# Antibody substitutions against an SCP2 domain-containing protein

The target is an SCP2 domain-containing protein from Oceanospirillaceae.

Target sequence: MKKALNNPVGRTLLRGLLKLNAKRYQLKNKNDNEVSEMADLNAIFTEMKSRFNADAAAGTDAVFQYEISDGGEWYVSVQDGGCEVAEGNSGDATVTLRMDSATLEEVMSGETDGMQAFMTGRIQADGDIMLATKLAALFPVA

Starting antibody Fv, with heavy (H:) and light (L:) chains each numbered sequentially: VH: QVQLVQSGAEVKKPGASVKVSCKAFGYTFTDSMMHWVRQAPGQGLEWVGWILNLNGLTRYAQKFQGRVTMTRDTSISTAYMELSRLRSDDTAVYYCARSPLKSSFYLDSWGQGTMVTVSS VL: DIQMTQSPSSVSASVGDRVTIACQASQYINNRLNWYQQRPGKAPQLLIYKASNLQSGVPSRFSGSGSGTDFTLTINSLQPEDFATYYCQQSYNNILTFGGGTKLEIK

Co-folded model of the target and the binder:
């Protein structure tokens, strides 16, 4: 999985899998007369957890709150050299990151640099911004 | 105690450039952002931009995009703002101001200001 | 872009009065609203951050309230040193926008 994300074919396959999951979610909900183009955030945050670099997490205790404008809320807890992800709002996040699902997918695939997205306003950060700069080391695209 | 000390007043002609410095004391320089805010005589505050001191990442107000460059030298805890192609309506006091960790971009310490006068 | 509107632009008051100053954002900014005091000839100083949190060293006669788009700075029992210009500032979108200022003058 990690090696597939480091080449163009692997990134294309991951993007395709995310799109297929979103489409299947839409088909499941069509009887409710709801139209949803939600990315499968569960798949995205599950993949993020699998990338966790415990070596980079030494001495870091933090909760990263994600607010995905067209999706939902998820948070990532890094504590005691471990990582947990959960849907919802943590209540007292160390830093909050706001973005749309497209931006999240692009950062996860390596198509867009996270710091570049922050610089251009595609990602808004609130709270301990210096801590947010550690995310690339904690969850490498590699 | 946090202190920001700016370079002295400048008089410039239209078309020139000015570079204002801001030396930081009393805190770990790389754990913060530096903002630049200007105030024309008798006018309100106008945000120019910020720089993240750790890595040099910048964001500028749209009005100044293409004319402003913000830099820093972490070895001497000093931030710089350079404004090019000056015109008379750039006459203002230029302040540096710090955003500490967990500030959500609030400016808790300010330099004394640097008067920049642009006249023919 | 987020615009910040302060009102009034000026107010005259006496020592001991209560004064309120309003600040309105053109769109939702949660509680990402800060207040600054600027005395004549001096750099601004932070009074209140995140709408209602008093900066260390600021007298308790200052208070802030509001969320969303509408915010208020209140100064109870004005003192001579409170005659200054007050600015609000938003930071919700990774950039800073100041209000136009409110000049508080002695009556």
């Amino acid at each position: 999985m990690k090696k597939a994300l480091n080449n163009p074919v692997g990134r294309t396959l991951l993007r395709g899998l995310l799109k297929l999951n979103a489409k299947r979610y839409q088909l499941k909900n069509k009887n409710d007369n709801e139209v949803s183009e939600m990315a499968d955030l569960n798949a995205i945050f599950t993949e993020m957890k699998s990338r966790f670099n415990a070596d980079a997490a030494a001495g870091t205790d933090a909760v990263f709150q994600y607010e995905i404008s067209d999706g939902g809320e998820w948070y990532v807890s890094v504590q005691d050299g471990g990582c947990e992800v959960a849907e919802g709002n943590s209540g007292d996040a160390t830093v909050t990151l706001r973005m749309d699902s497209a931006t999240l997918e692009e950062v996860m695939s390596g198509e867009t640099d996270g710091m570049q997205a922050f610089m251009t306003g595609r990602i808004q950060a609130d709270g301990d911004i210096m801590l947010a700069t550690k995310l690339a080391a904690l969850f490498p695209v590699a | 105690q946090v202190q920001l000390v700016q370079s002295g007043a400048e008089v410039k002609k239209p078309g020139a450039s000015v570079k204002v410095s801001c030396k930081a004391f009393g805190y770990t320089f790389t754990d913060s952002m530096m903002h630049w805010v200007r105030q024309a005589p008798g006018q309100g505050l106008e945000w120019v931009g910020w720089i993240l001191n750790l890595n040099g990442l910048t964001r500028y107000a749209q009005k100044f995009q293409g004319r402003v460059t913000m830099t820093r030298d972490t070895s001497i805890s000093t931030a710089y703002m350079e404004l090019s192609r000056l015109r008379s309506d750039d006459t203002a006091v230029y302040y540096c101001a710090r955003s500490p960790l967990k500030s959500s971009f609030y400016l808790d310490s300010w330099g004394q200001g640097t008067m920049v006068t642009v006249s023919s | 872009d987020i615009q910040m509107t302060q009102s009034p632009s000026s107010v005259s008051a006496s020592v001991g009065d209560r004064v309120t100053i309003a600040c309105q954002a053109s769109q939702y900014i949660n509680n990402r609203l800060n207040w600054y005091q600027q005395r004549p000839g001096k750099a601004p100083q932070l009074l209140i951050y995140k709408a209602s949190n008093l900066q260390s060293g600021v007298p308790s006669r200052f208070s802030g309230s509001g969320s969303g788009t509408d915010f208020t700075l209140t100064i109870n029992s004005l003192q001579p040193e409170d005659f200054a210009t007050y600015y609000c500032q938003q930071s919700y979108n990774n950039i800073l926008t100041f209000g136009g200022g409110t000049k508080l003058e002695i009556k």

Every gain, loss or lack of change described here is a computational estimate, as is every structure; none is measured.

## Step 1: H:F105→L

Can leucine stand in for this CDR-H3 phenylalanine?

Prediction: H:F105→L scores below the start, which remains the working design. The phenylalanine rests against target F118 and I129, whereas the leucine variant cannot be placed reliably. A smaller, nonaromatic side chain may fill this hydrophobic patch less well.

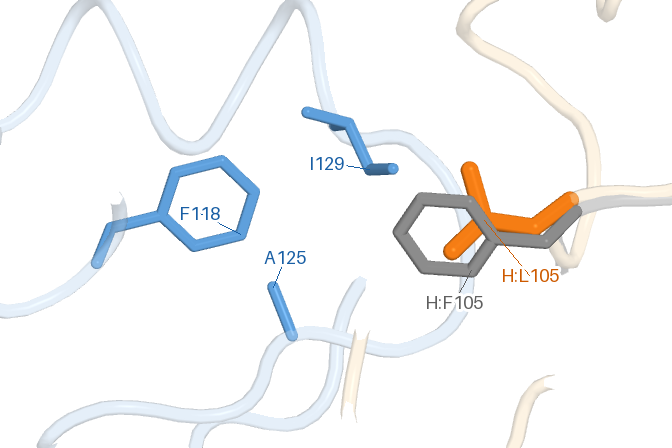
H:F105→L beside target F118, A125 and I129, with the old side chain gray, the new one orange and target residues blue. Dashes in these pictures mark polar contacts in a single prediction; the text follows the consensus of the predictions, so the two can differ.

## Step 2: H:L54→P

What happens when proline replaces this leucine in CDR-H2?

Prediction: H:L54→P is favored by the calculation and joins the working design. Both residues lie against target M130, while nearby H:L52 loses its contact with that methionine. The contacts do not explain the gain, though proline may hold the loop in a suitable shape.

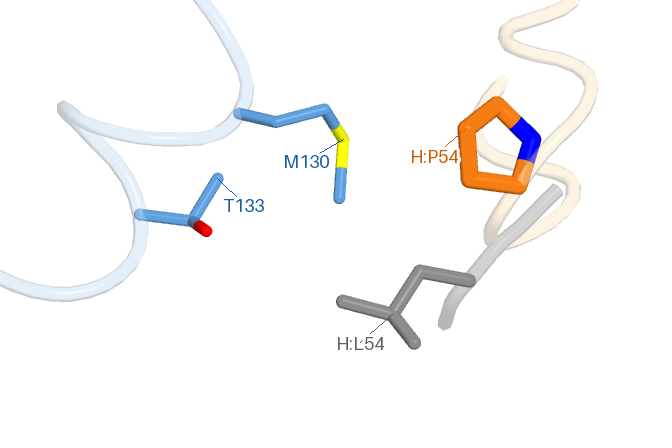
H:L54→P with target M130 and T133.

## Step 3: H:K102→R

Does it matter which positive side chain occupies this CDR-H3 position?

Prediction: H:K102→R is expected to reduce affinity, so lysine stays. In the working design, lysine packs against target D128. Arginine keeps that contact and adds a salt bridge, which leaves the decline unexplained. An extra charge pair does not guarantee a better design.

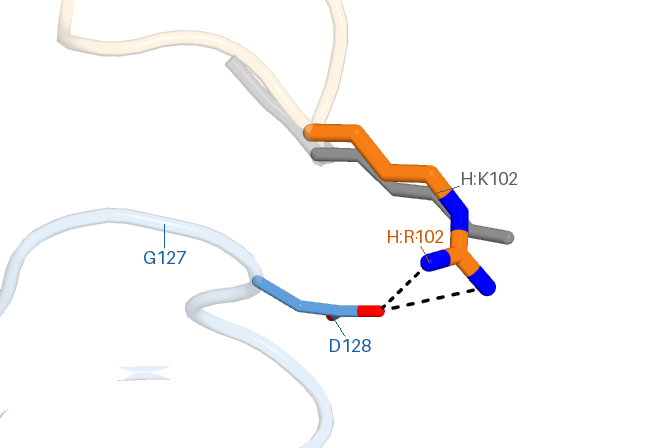
H:K102→R near target G127 and D128, with the old binder superimposed on the new pose.

## Step 4: L:N94→Y

How does tyrosine fare in place of this CDR-L3 asparagine?

Prediction: L:N94→Y scores far below the working design and is set aside. Asparagine touches target Q124 and hydrogen-bonds to the backbone of target A125, both in a strand. The tyrosine variant yields no dependable binding arrangement. Its ring is probably too bulky for a site suited to a short amide.

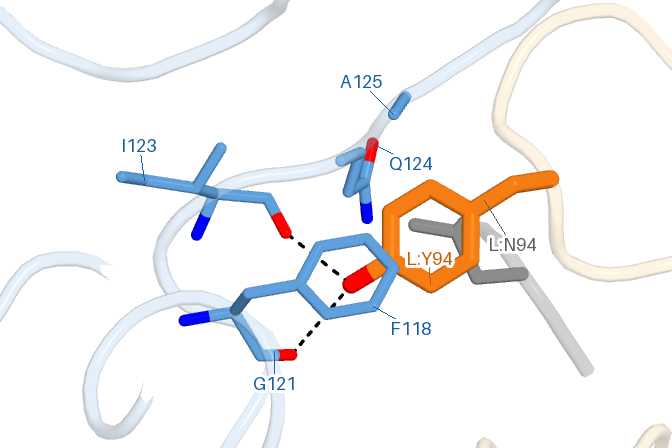
L:N94→Y among target F118, G121, I123, Q124 and A125.

## Step 5: L:N94→F

What about phenylalanine, the same ring without the hydroxyl?

Prediction: L:N94→F is strongly disfavored too, and asparagine remains. The variant's position on the target is again uncertain. Phenylalanine's side chain cannot reproduce the hydrogen bond to target A125, and the two aromatic results together suggest that size and hydrogen-bond geometry matter here.

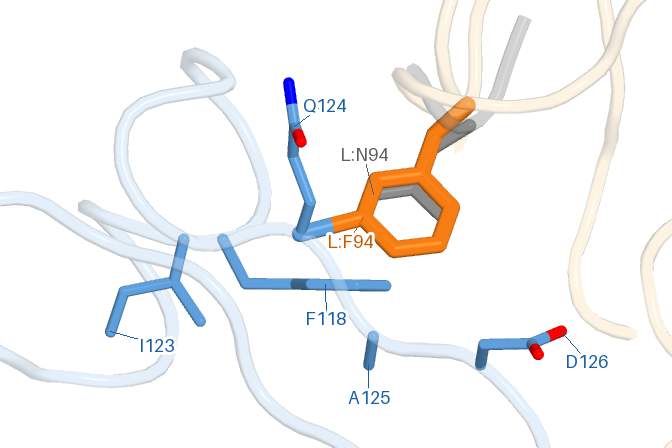
L:N94→F with target F118, I123, Q124, A125 and D126.

## Step 6: H:K102→G

What follows from removing the CDR-H3 lysine's side chain altogether?

Prediction: The calculation disfavors H:K102→G, and it is not kept. Packing against target D128 disappears, and glycine only grazes target A125, G127 and I129. Meanwhile, the backbone hydrogen bond of L:Y92 moves from target R98 to Q124. Lost packing and a looser loop may both contribute.

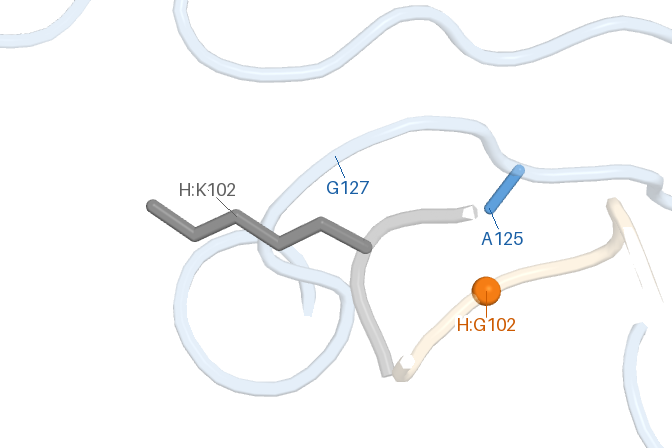
H:K102→G near target A125 and G127, with the old binder overlaid on the new pose.

## Step 7: H:K102→S

Would a small polar residue suit this position?

Prediction: H:K102→S is predicted to be damaging, leaving the working design unchanged. No trustworthy model of the complex emerges. Serine presumably lacks the reach that brings lysine against target D128, and it has no positive charge to complement that aspartate.

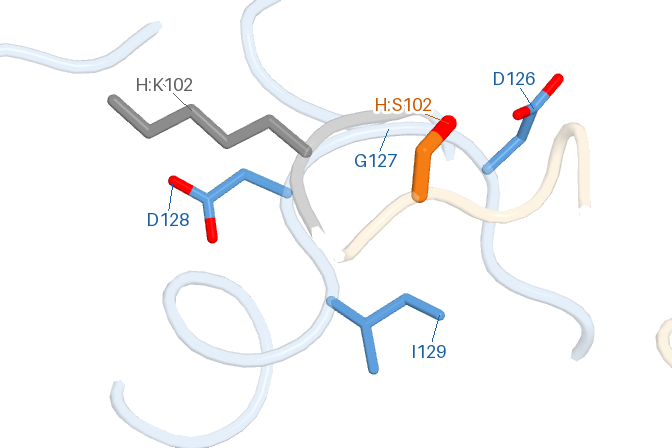
H:K102→S beside target D126, G127, D128 and I129, with the variant superimposed on the earlier design's pose.

## Step 8: H:K102→L

Can hydrophobic leucine take over lysine's packing role?

Prediction: H:K102→L is expected to reduce affinity sharply and is dropped. The variant has no reliable placement from which to read contacts. A branched, nonpolar group is plausibly a poor neighbor for the carboxylate of target D128, which lysine contacts.

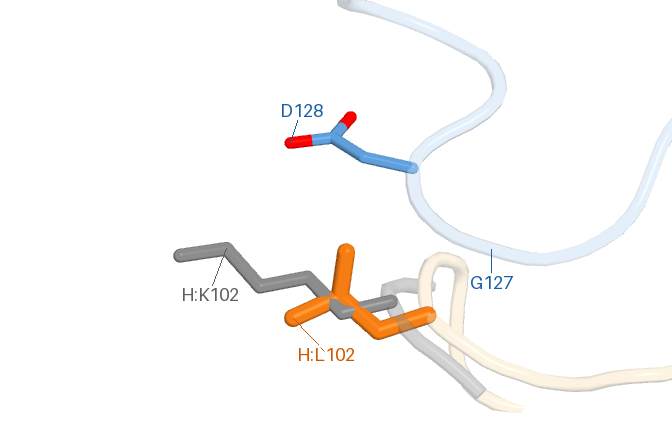
H:K102→L with target G127 and D128.

## Step 9: H:K102→H

How does histidine's polar ring compare with lysine?

Prediction: H:K102→H scores far below the working design, which retains lysine. How this variant would sit is unresolved. Histidine is shorter, stiffer and mostly neutral. Since arginine also falls short, the site beside target D128 seems to prefer lysine's slender shape as well as its charge.

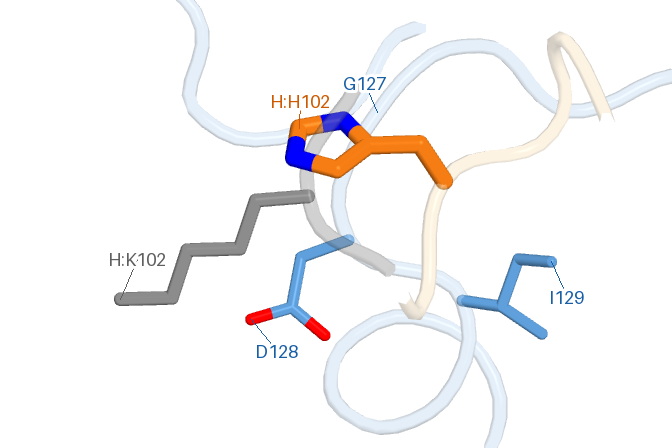
H:K102→H near target G127, D128 and I129.

## Step 10: H:F105→W

What does a larger aromatic ring do at this CDR-H3 position?

Prediction: H:F105→W is expected to enhance affinity and is carried forward. Phenylalanine at this stage contacts target I129. Tryptophan preserves that contact, also presses against target D126 and hydrogen-bonds to the backbone of target A125. The indole probably helps by combining a broad surface with an NH donor, features that leucine lacks.

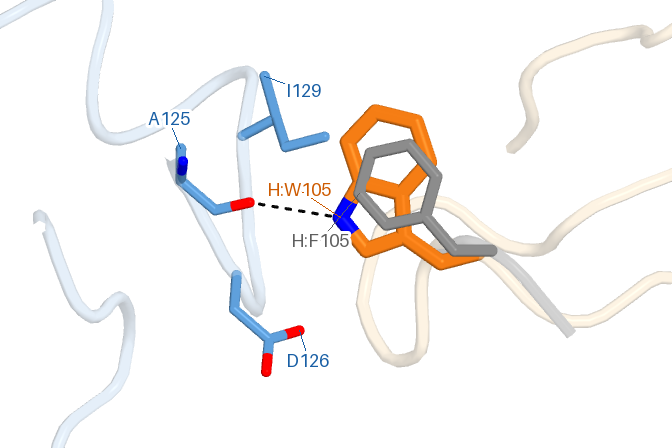
H:F105→W with target A125, D126 and I129.

## Step 11: H:T58→I

Does making this CDR-H2 residue more hydrophobic change anything?

Prediction: H:T58→I is predicted to be tolerated, scoring about the same, and the working design keeps threonine. Either residue merely brushes target M119, so the added hydrocarbon probably finds little to pack against.

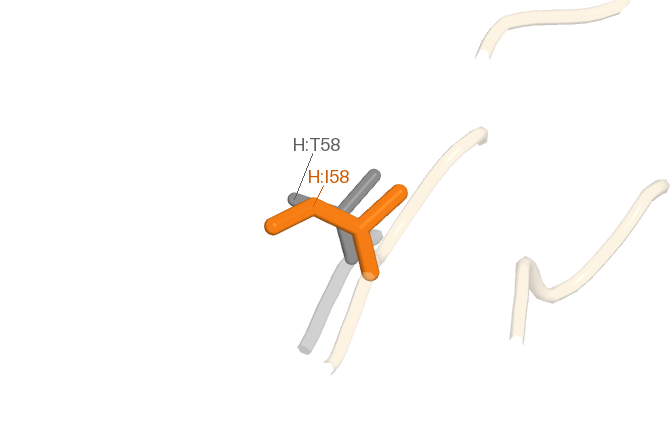
H:T58→I, with no target residue near enough to be drawn.

## Step 12: H:L57→Y

And if the neighboring CDR-H2 leucine becomes tyrosine?

Prediction: H:L57→Y is roughly neutral in the calculation, so leucine stays. Both side chains lie against the target's helical M115 and M119. A backbone-to-backbone hydrogen bond appears between H:L101 and target I129, without a net benefit. The flexible methionines may accommodate either shape.

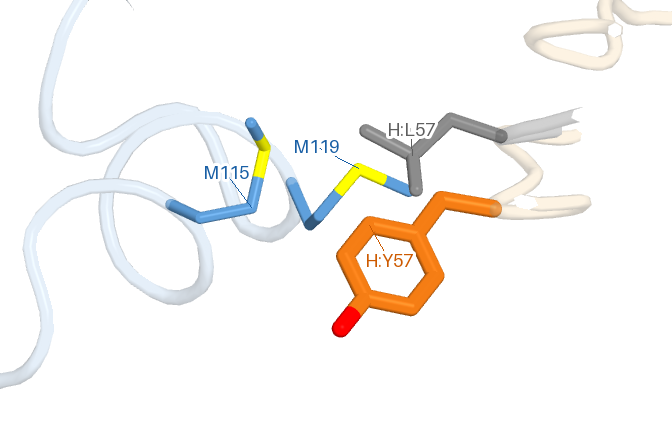
H:L57→Y beside target M115 and M119.

## Step 13: L:R32→Y

What comes of exchanging this CDR-L1 arginine for tyrosine?

Prediction: L:R32→Y is predicted to be advantageous and enters the working design. Arginine packs against target D126 and forms a salt bridge with it. Tyrosine gives up the bridge but keeps the packing, and adds both packing and a hydrogen bond with target R98. A neutral, polar ring may suit this mixed-charge patch better than a positive group near target R98.

The gain comes even though L:N94 loses its packing against target F118 and its hydrogen bonds to the target backbone at F118 and I123.

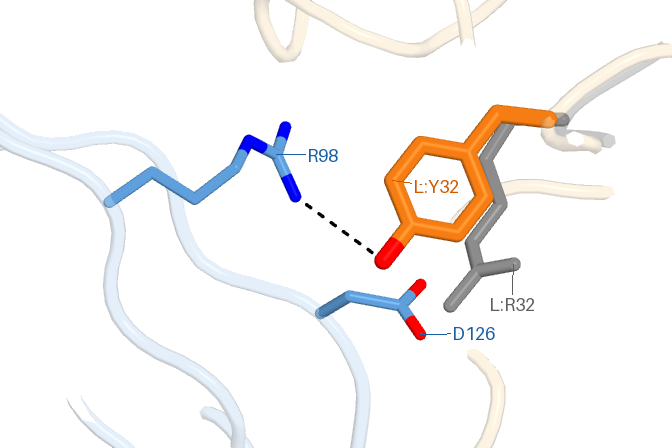
L:R32→Y with target R98 and D126.

## Step 14: H:R59→D

How does the design respond to a charge reversal in CDR-H2?

Prediction: H:R59→D scores below the working design and is not adopted. Arginine only skims target F118, M119, T120 and G121, whereas aspartate packs against target M119. Elsewhere, H:L52 regains contact with target M130, and L:N94 recovers its packing and hydrogen bond with target F118. These added contacts do not account for the decline; placing a carboxylate against a nonpolar methionine may carry a cost.

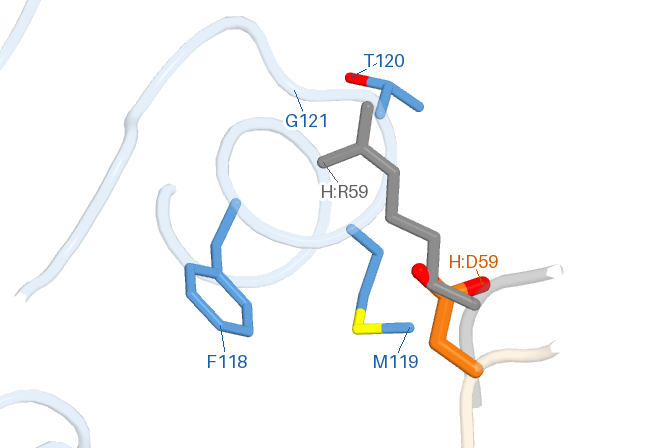
H:R59→D near target F118, M119, T120 and G121.

## The final design

The best design combines H:L54→P, H:F105→W and L:R32→Y. It scores far above the start, and its interface is predicted with confidence.

Final sequence: VH: QVQLVQSGAEVKKPGASVKVSCKAFGYTFTDSMMHWVRQAPGQGLEWVGWILNPNGLTRYAQKFQGRVTMTRDTSISTAYMELSRLRSDDTAVYYCARSPLKSSWYLDSWGQGTMVTVSS VL: DIQMTQSPSSVSASVGDRVTIACQASQYINNYLNWYQQRPGKAPQLLIYKASNLQSGVPSRFSGSGSGTDFTLTINSLQPEDFATYYCQQSYNNILTFGGGTKLEIK

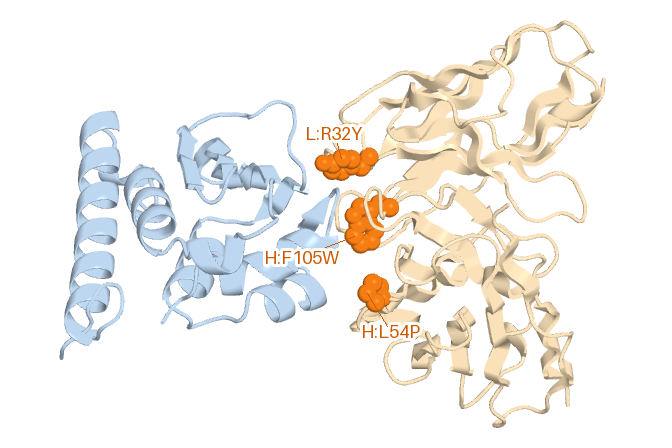
The whole final complex, with the target pale blue, the binder pale orange and side chains that differ from the start as orange spheres.

## What this target wants from a binder

The predictions favor nonpolar cover for the target's helical residues. H:W50 and H:W105 meet target F118, H:W105 also reaches target I129, and H:P54 and H:L101 meet target M130. Proline is preferred to leucine at H:54, while either leucine or tyrosine at H:57 serves against target M115 and M119.

Along the target's strands and adjoining loop, they favor well-placed polar groups. Tryptophan at H:105 and compact asparagine at L:94 both hydrogen-bond to the backbone of target A125. Tyrosine at L:32 spans target R98 and D126, supported by a backbone hydrogen bond from L:Y92 to the former and a salt bridge from L:K50 to the latter. Beside target D128, lysine at H:102 outranks every alternative tried.

The calculations argue most strongly against tyrosine or phenylalanine at L:94 and leucine or histidine at H:102. They also disfavor arginine, glycine or serine at H:102, leucine at H:105 and aspartate at H:59, even though some of these add contacts.